User: The target is a bacterial plasmid stabilization protein: MKIVWTDEALADIEWIVEQVAEYASPESAYRYLEEFEKIVELASHFPKMGKLGQVKGTRELYPIKGKYRIVYHQPSENILEVITVVMARKLYP

The starting nanobody, numbered sequentially along its chain, is: EVQLVESGGGVVQPGGSLRLSCAASGFDIILFRMYWYRQAAGIERELIASIGILGRPTYVDSVKGRFTISRDNSENTMYLQMNSLRAEDTGLYYCARPNADDPGRRDPENVPMAYWGQGTLVTVSS

The predicted pose of the binder on its target:
Amino acid sequence: MKIVWTDEALADIEWIVEQVAEYASPESAYRYLEEFEKIVELASHFPKMGKLGQVKGTRELYPIKGKYRIVYHQPSENILEVITVVMARKLYP
Amino acid sequence: EVQLVESGGGVVQPGGSLRLSCAASGFDIILFRMYWYRQAAGIERELIASIGILGRPTYVDSVKGRFTISRDNSENTMYLQMNSLRAEDTGLYYCARPNADDPGRRDPENVPMAYWGQGTLVTVSS
């Protein structure tokens, strides 16, 4: 299944990874990026693995020990689209 | 200390090619969205290309299809391959890294840069 990241979702993970790299460590930033990519890749094989989302038609993944929430949907049978990545405690929508 | 050093500029005829390099130190280039800007005489710097942590490039319309941005993580270096050069491509070319503190980076044309290189001069003339 093809993984598509919206511009919003890309900006979200870039900001998160850059913050971690700057204010924690490069090692933590590499780990965060790897965890984000791995869980989305896994969801591309098992698209119903995510919890049903707050927004109709979406599902949610909780990487980094539940610290973040990845919101995704399937616009077609062959595409998994990542819509946004937010801290799990933040309101979404 | 974060440093960016551009190289590869020079004089080239219209239709020619150049490859610019941006060597980074003090941080890992793969962990940041990286940017190329250029500045012609008498005008402000303009964004021309960027590359994100997932490797997706962006280009402004004036360079699409002629310029290719890339990076080599093992060399901690970003590149700009410039083909089919035109007189209007003449200018000082900079690489840049964003400010990690800016949460509003949804519009790559308006992201503030925290670090700049010294620039490398590209001259396209007959």

All structures and binding effects here are computed predictions, with no experimental measurements behind them.

Does the binder substitution L31F improve binding, or is it a liability?

Model: Neither; it's predicted to be neutral. In CDR1, Phe31 lies against the same target residues as Leu31: Val17, Ala21, Pro26, Ala29 and Tyr30. The ring adds no partners, and the binder's Asp28 and Ile30 lose touch with target Tyr30. The starting design remains the running best.

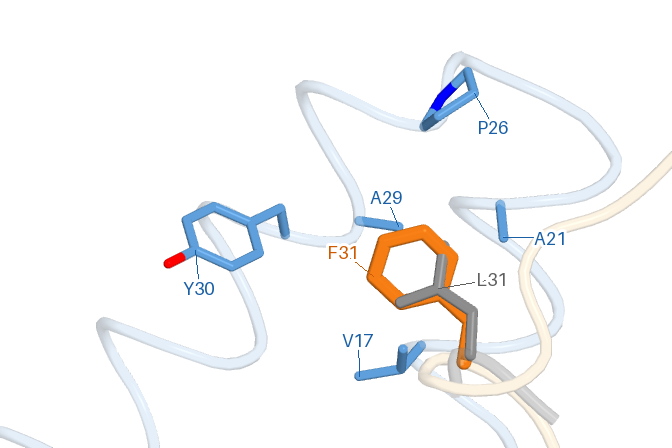
L31F beside target Val17, Ala21, Pro26, Ala29 and Tyr30, with the old side chain gray, the new one orange and target residues blue. In every panel, a dashed line is a polar contact in that particular model; the text follows the consensus of the predictions, so the two can differ.

User: Evaluate L31Y: better binder, worse binder, or equivalent?

Model: A far worse binder, by prediction, with no reliable placement on the target. Since phenylalanine is tolerated, the likely problem is tyrosine's hydroxyl, which may be hard to bury in the largely nonpolar patch that Leu31 covers.

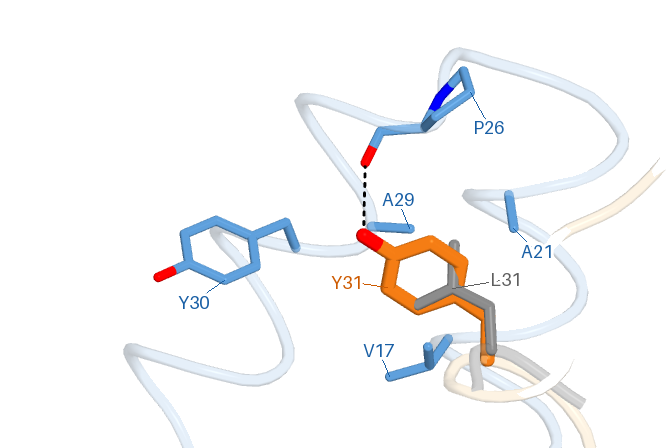
L31Y among target Val17, Ala21, Pro26, Ala29 and Tyr30.

User: Does the design with L54I and R106Y hold on to the target more tightly?

Model: Seemingly not; its predicted grip loosens sharply, and its position is uncertain. In the running best, CDR2's Leu54 touches target Trp5, Leu10, Ile13 and Glu37, while CDR3's Arg106 forms salt bridges with target Glu8 and Asp12. Altered shape, lost charge or both could be responsible.

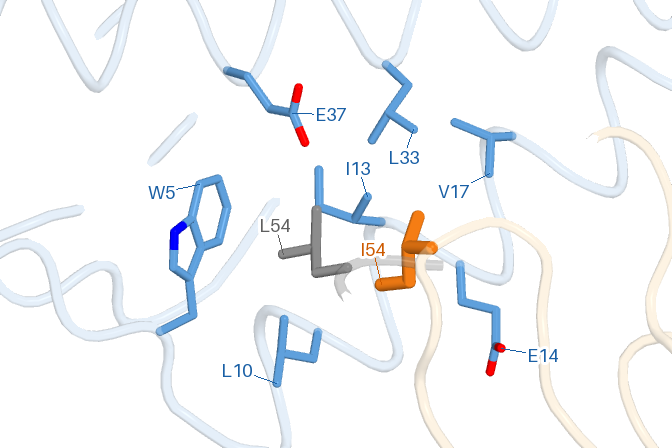
L54I near target Trp5, Leu10, Ile13 and Glu37.

User: Does F32Y with A100P improve binding, or is the pair a liability?

Model: It's a large predicted liability. Beforehand, CDR1's Phe32 rests on target Glu18 and Ala21, and CDR3's Ala100 touches target Glu22 and makes a backbone hydrogen bond to Gln19. The new design yields no trustworthy complex, and neither substitution can be blamed individually.

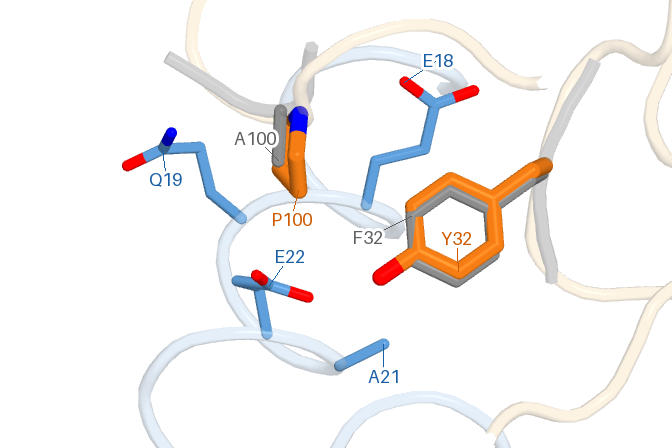
F32Y and A100P laid onto the earlier pose, with target Glu18, Gln19, Ala21 and Glu22.

User: Evaluate D28Y: better, worse, or equivalent?

Model: A much worse binder, as modelled. CDR1's Asp28 touches and hydrogen-bonds to target Tyr30. A bulky ring may be a poor replacement for that small acceptor, though the new contacts cannot be assigned with confidence.

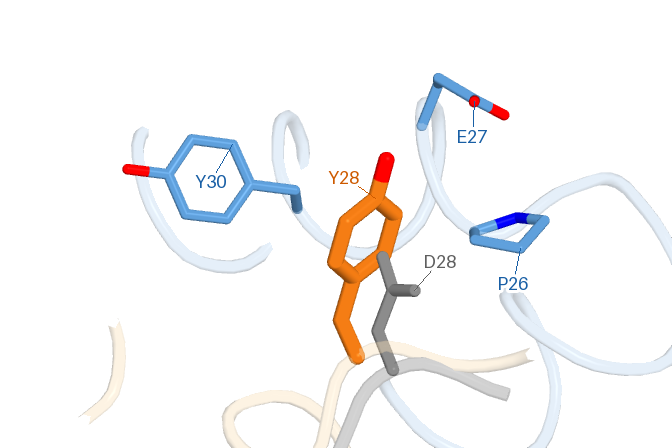
D28Y beside target Pro26, Glu27 and Tyr30.

User: Does the F32R design hold on more tightly?

Model: Seemingly not; its computed grip loosens. Arg32 keeps contact with target Glu18 but loses Ala21. Elsewhere, the binder's Arg97 loses its salt bridge to target Glu22, and binder Arg33 and Ile53 lose some packing. Despite the nearby acids, this spot appears to suit a nonpolar ring better than a positive charge.

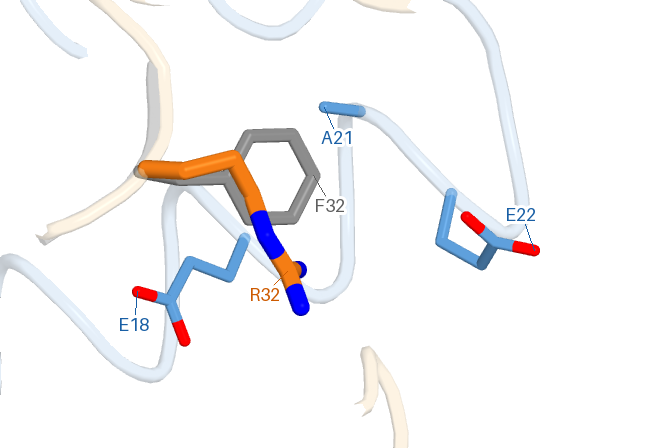
F32R with target Glu18, Ala21 and Glu22.

User: Does L54V improve binding, or is it a liability?

Model: It's predicted to be a severe liability. No dependable binding arrangement emerges. Valine is shorter than leucine and branches closer to the backbone, so it may fail to reach target Leu10 and Ile13.

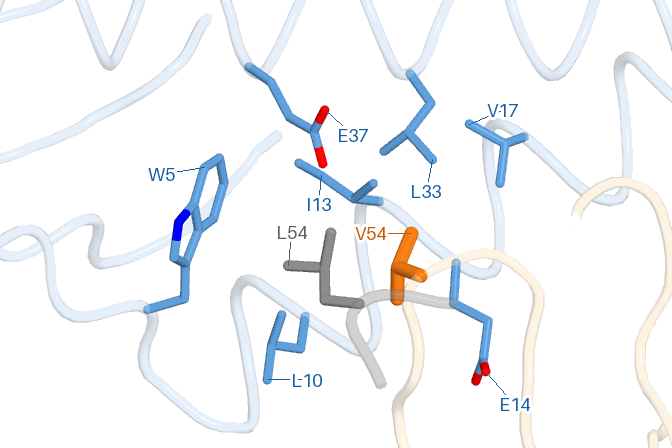
L54V near target Trp5, Leu10, Ile13 and Glu37.

User: Evaluate I53R with P103W: better, worse, or equivalent?

Model: A far worse binder is expected, and its placement is unresolved. CDR2's Ile53 normally nestles against target Ile13, Glu14, Val17 and Leu33, while CDR3's Pro103 meets target Trp15. Burying a charge among mostly hydrophobic residues could be costly, but so could the added bulk at 103.

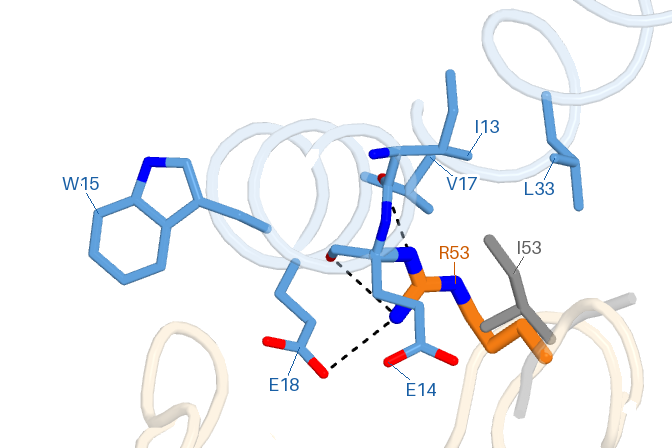
I53R among target Ile13, Glu14, Val17 and Leu33.

User: Does the I30F design hold on more tightly?

Model: Seemingly not; its predicted grip stays similar. CDR1's Ile30 leans on the target's Tyr30, whereas phenylalanine only grazes it, suggesting that this contact matters little. The substitution is not kept.

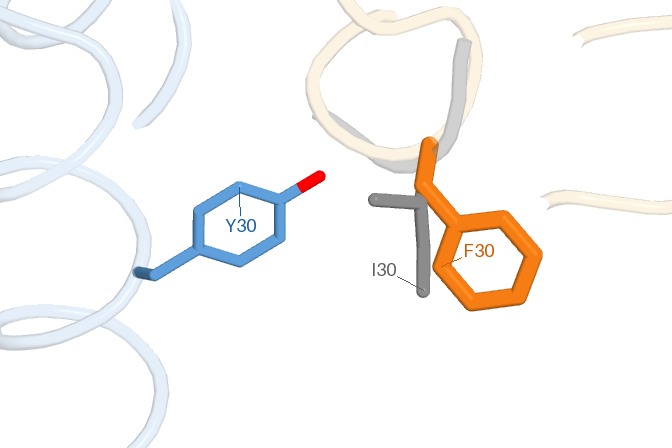
I30F beside target Tyr30.

User: Does R56G with P103L improve binding, or is the pair a liability?

Model: It's a liability in the predictions. CDR2's Arg56 hydrogen-bonds to the target's Trp5 backbone, pairs with its Asp7 and touches its Leu10; glycine keeps no lasting contact. Binder Leu103 only brushes target Trp15, and binder Ile53 loses target Ile13. The two substitutions' effects cannot be separated.

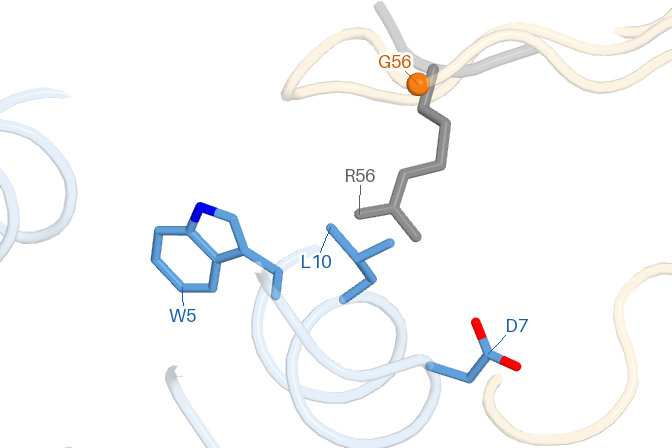
R56G with target Trp5, Asp7 and Leu10.

User: Evaluate D28F: better, worse, or equivalent?

Model: A far worse predicted binder, with no convincing fit. Phenylalanine cannot reproduce Asp28's hydrogen bond to target Tyr30. Both aromatic replacements fare badly, which suggests a preference for something small or acidic.

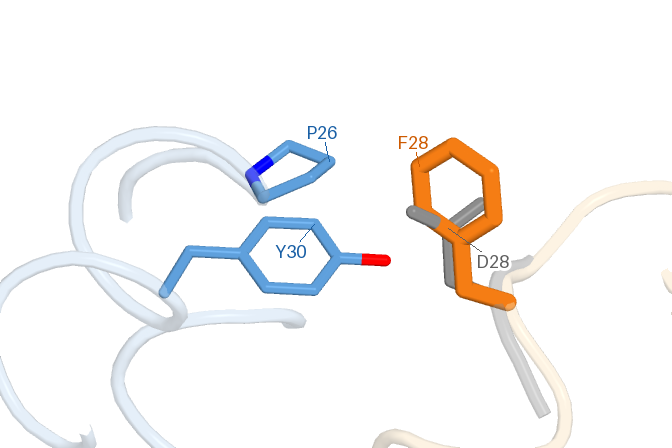
D28F laid onto the earlier pose, with target Pro26 and Tyr30.

User: Does the R56I design hold on more tightly?

Model: Seemingly yes; predicted binding improves. Ile56 gives up the salt bridge to target Asp7 and the hydrogen bond to Trp5, but still rests on Leu10. Covering that leucine may matter more than the polar links, which compete with water and restrain a flexible arginine. This becomes the running best, and R56I carries forward.

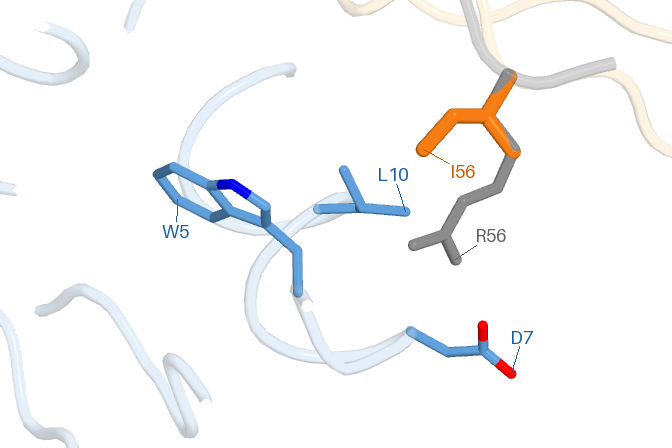
R56I with target Trp5, Asp7 and Leu10.

User: Does L31I improve binding, or is it a liability?

Model: It's a major liability, as computed, leaving the complex ill defined. Isoleucine matches leucine in size and nonpolar character, so shape is the probable cause: branching next to the backbone may fit poorly between target Val17, Ala21 and Tyr30.

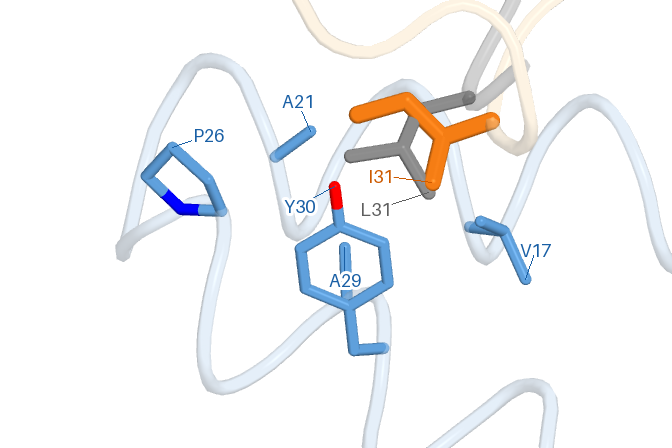
L31I among target Val17, Ala21, Pro26, Ala29 and Tyr30.

User: Evaluate L54W: better, worse, or equivalent?

Model: A better binder, by prediction. Trp54 keeps target Leu10 and Ile13, trades Trp5 and Glu37 for Leu33, and adds a hydrogen bond to the Leu10 backbone. Binder Ile53 loses target Ile13, but tryptophan's broad ring and NH donor plausibly outweigh that. The running best now carries R56I and L54W.

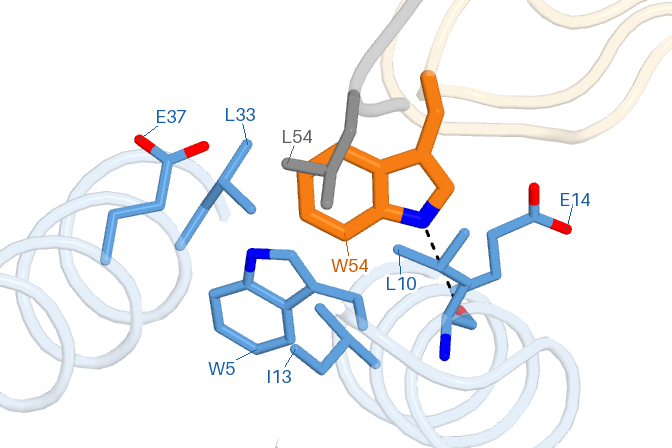
L54W near target Leu10, Ile13 and Leu33.

User: Does the design with R33H and A100P hold on more tightly?

Model: Seemingly yes; its modelled grip tightens. In CDR1, His33 replaces arginine's salt bridge to target Glu14 with a hydrogen bond, retaining the packing there and the backbone bond to Glu18. Where Ala100 touches only target Glu22 at this stage, Pro100 lies against Glu18, Gln19 and Glu22, with backbone hydrogen bonds to Trp15 and Gln19. The binder's Phe32, Asn99 and Asp101 also gain contacts with target Glu22, Tyr23 and Gln19, respectively.

Proline may steady CDR3, but neither substitution earns the credit alone. Its acceptance here does cast suspicion on F32Y in the earlier pair. R33H and A100P both join the running best.

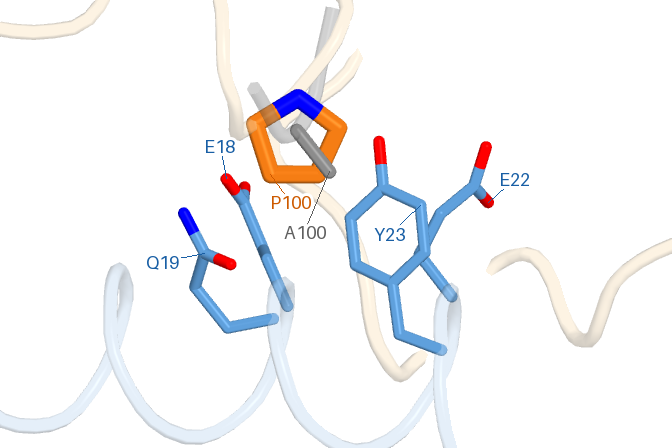
A100P beside target Glu18, Gln19, Glu22 and Tyr23.

User: Does N99T improve binding, or is it a liability?

Model: It's a predicted liability. CDR3's Asn99 hydrogen-bonds to target Tyr23, while threonine, perhaps too short, finds no stable partner. Binder Phe32, Arg105 and Arg106 also lose contacts with target Glu22, Glu14 and Trp15, respectively, suggesting a wider shift.

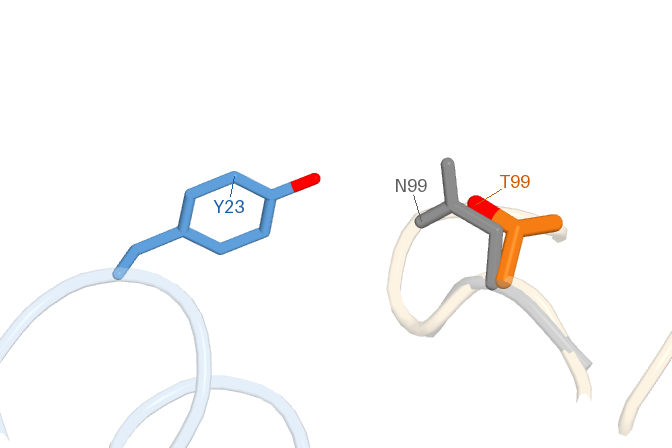
N99T beside target Tyr23.

User: Evaluate W54K: better, worse, or equivalent?

Model: A much worse binder is predicted, with no credible docking. Lysine presumably cannot replace the ring's broad contact with target Leu10, Ile13 and Leu33, and it brings a charge to that hydrophobic surface.

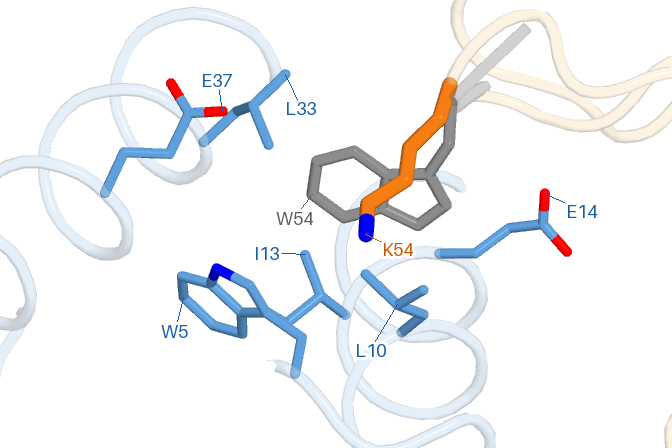
W54K laid onto the earlier pose, with target Leu10, Ile13 and Leu33.

User: Does the H33N design hold on more tightly?

Model: Seemingly not; its computed grip loosens greatly. Asn33 hydrogen-bonds to target Glu14 and Glu18 but lacks histidine's packing against Glu14. The contacts recently gained by binder Phe32, Asn99 and Asp101 disappear too. Hydrogen bonding alone appears insufficient here, as both arginine and histidine also supply packing.

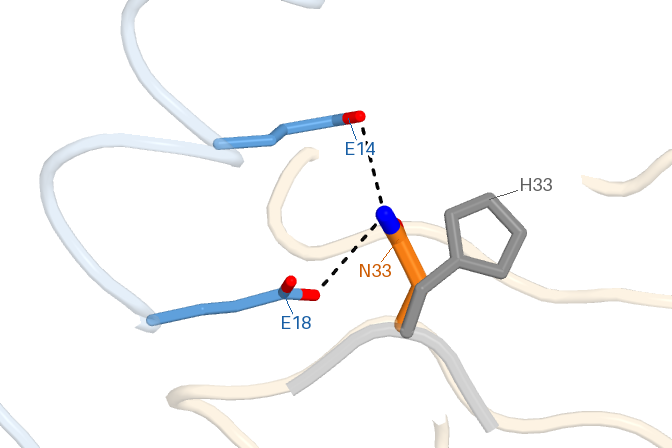
H33N with target Glu14 and Glu18.

User: Does F32W improve binding, or is it a liability?

Model: It's a liability, as modelled. Trp32 retains target Glu18 and Glu22 but, like arginine, loses Ala21. Binder Asn99 loses its bond to target Tyr23, and binder Pro100 its packing against target Gln19. The larger ring may disturb the neighboring loop.

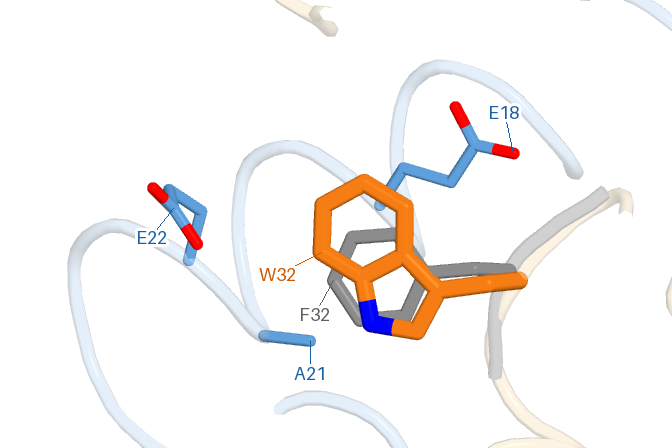
F32W with target Glu18, Ala21 and Glu22.

User: Which design is best overall?

Model: The one combining R33H, L54W, R56I and A100P is predicted to bind far better than the start, with a confidently modelled interface: EVQLVESGGGVVQPGGSLRLSCAASGFDIILFHMYWYRQAAGIERELIASIGIWGIPTYVDSVKGRFTISRDNSENTMYLQMNSLRAEDTGLYYCARPNPDDPGRRDPENVPMAYWGQGTLVTVSS

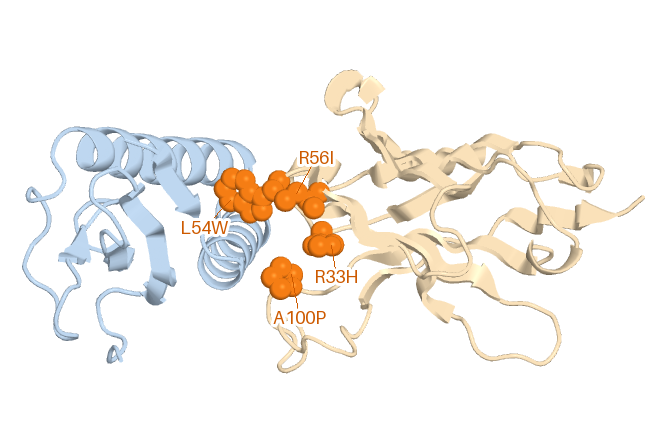
The final complex, with the target pale blue, the binder pale orange and side chains that differ from the start as orange spheres.

User: What does this target want from a binder?

Model: The predictions favor well-shaped hydrophobic side chains against its helices: binder Leu31 on the patch around target Val17 and Ala21, Phe32 reaching that same alanine, and Ile53, Trp54 and Ile56 together covering target Leu10, Ile13, Val17 and Leu33.

They also favor specific polar partners: binder Asp28 for target Tyr30, His33 both bonding and packing with target Glu14, and Asn99 for target Tyr23. In CDR3, Pro100 fits against the helix, while Arg97, Arg105 and Arg106 meet target acids, although their individual contributions are untested.

They disfavor aromatics at binder position 28, tyrosine or isoleucine at 31, arginine or tryptophan at 32, asparagine at 33, valine or lysine at 54, and threonine at 99. Although this target surface is acidic, close packing appears to count for more than positive charge at 32, 54 and 56.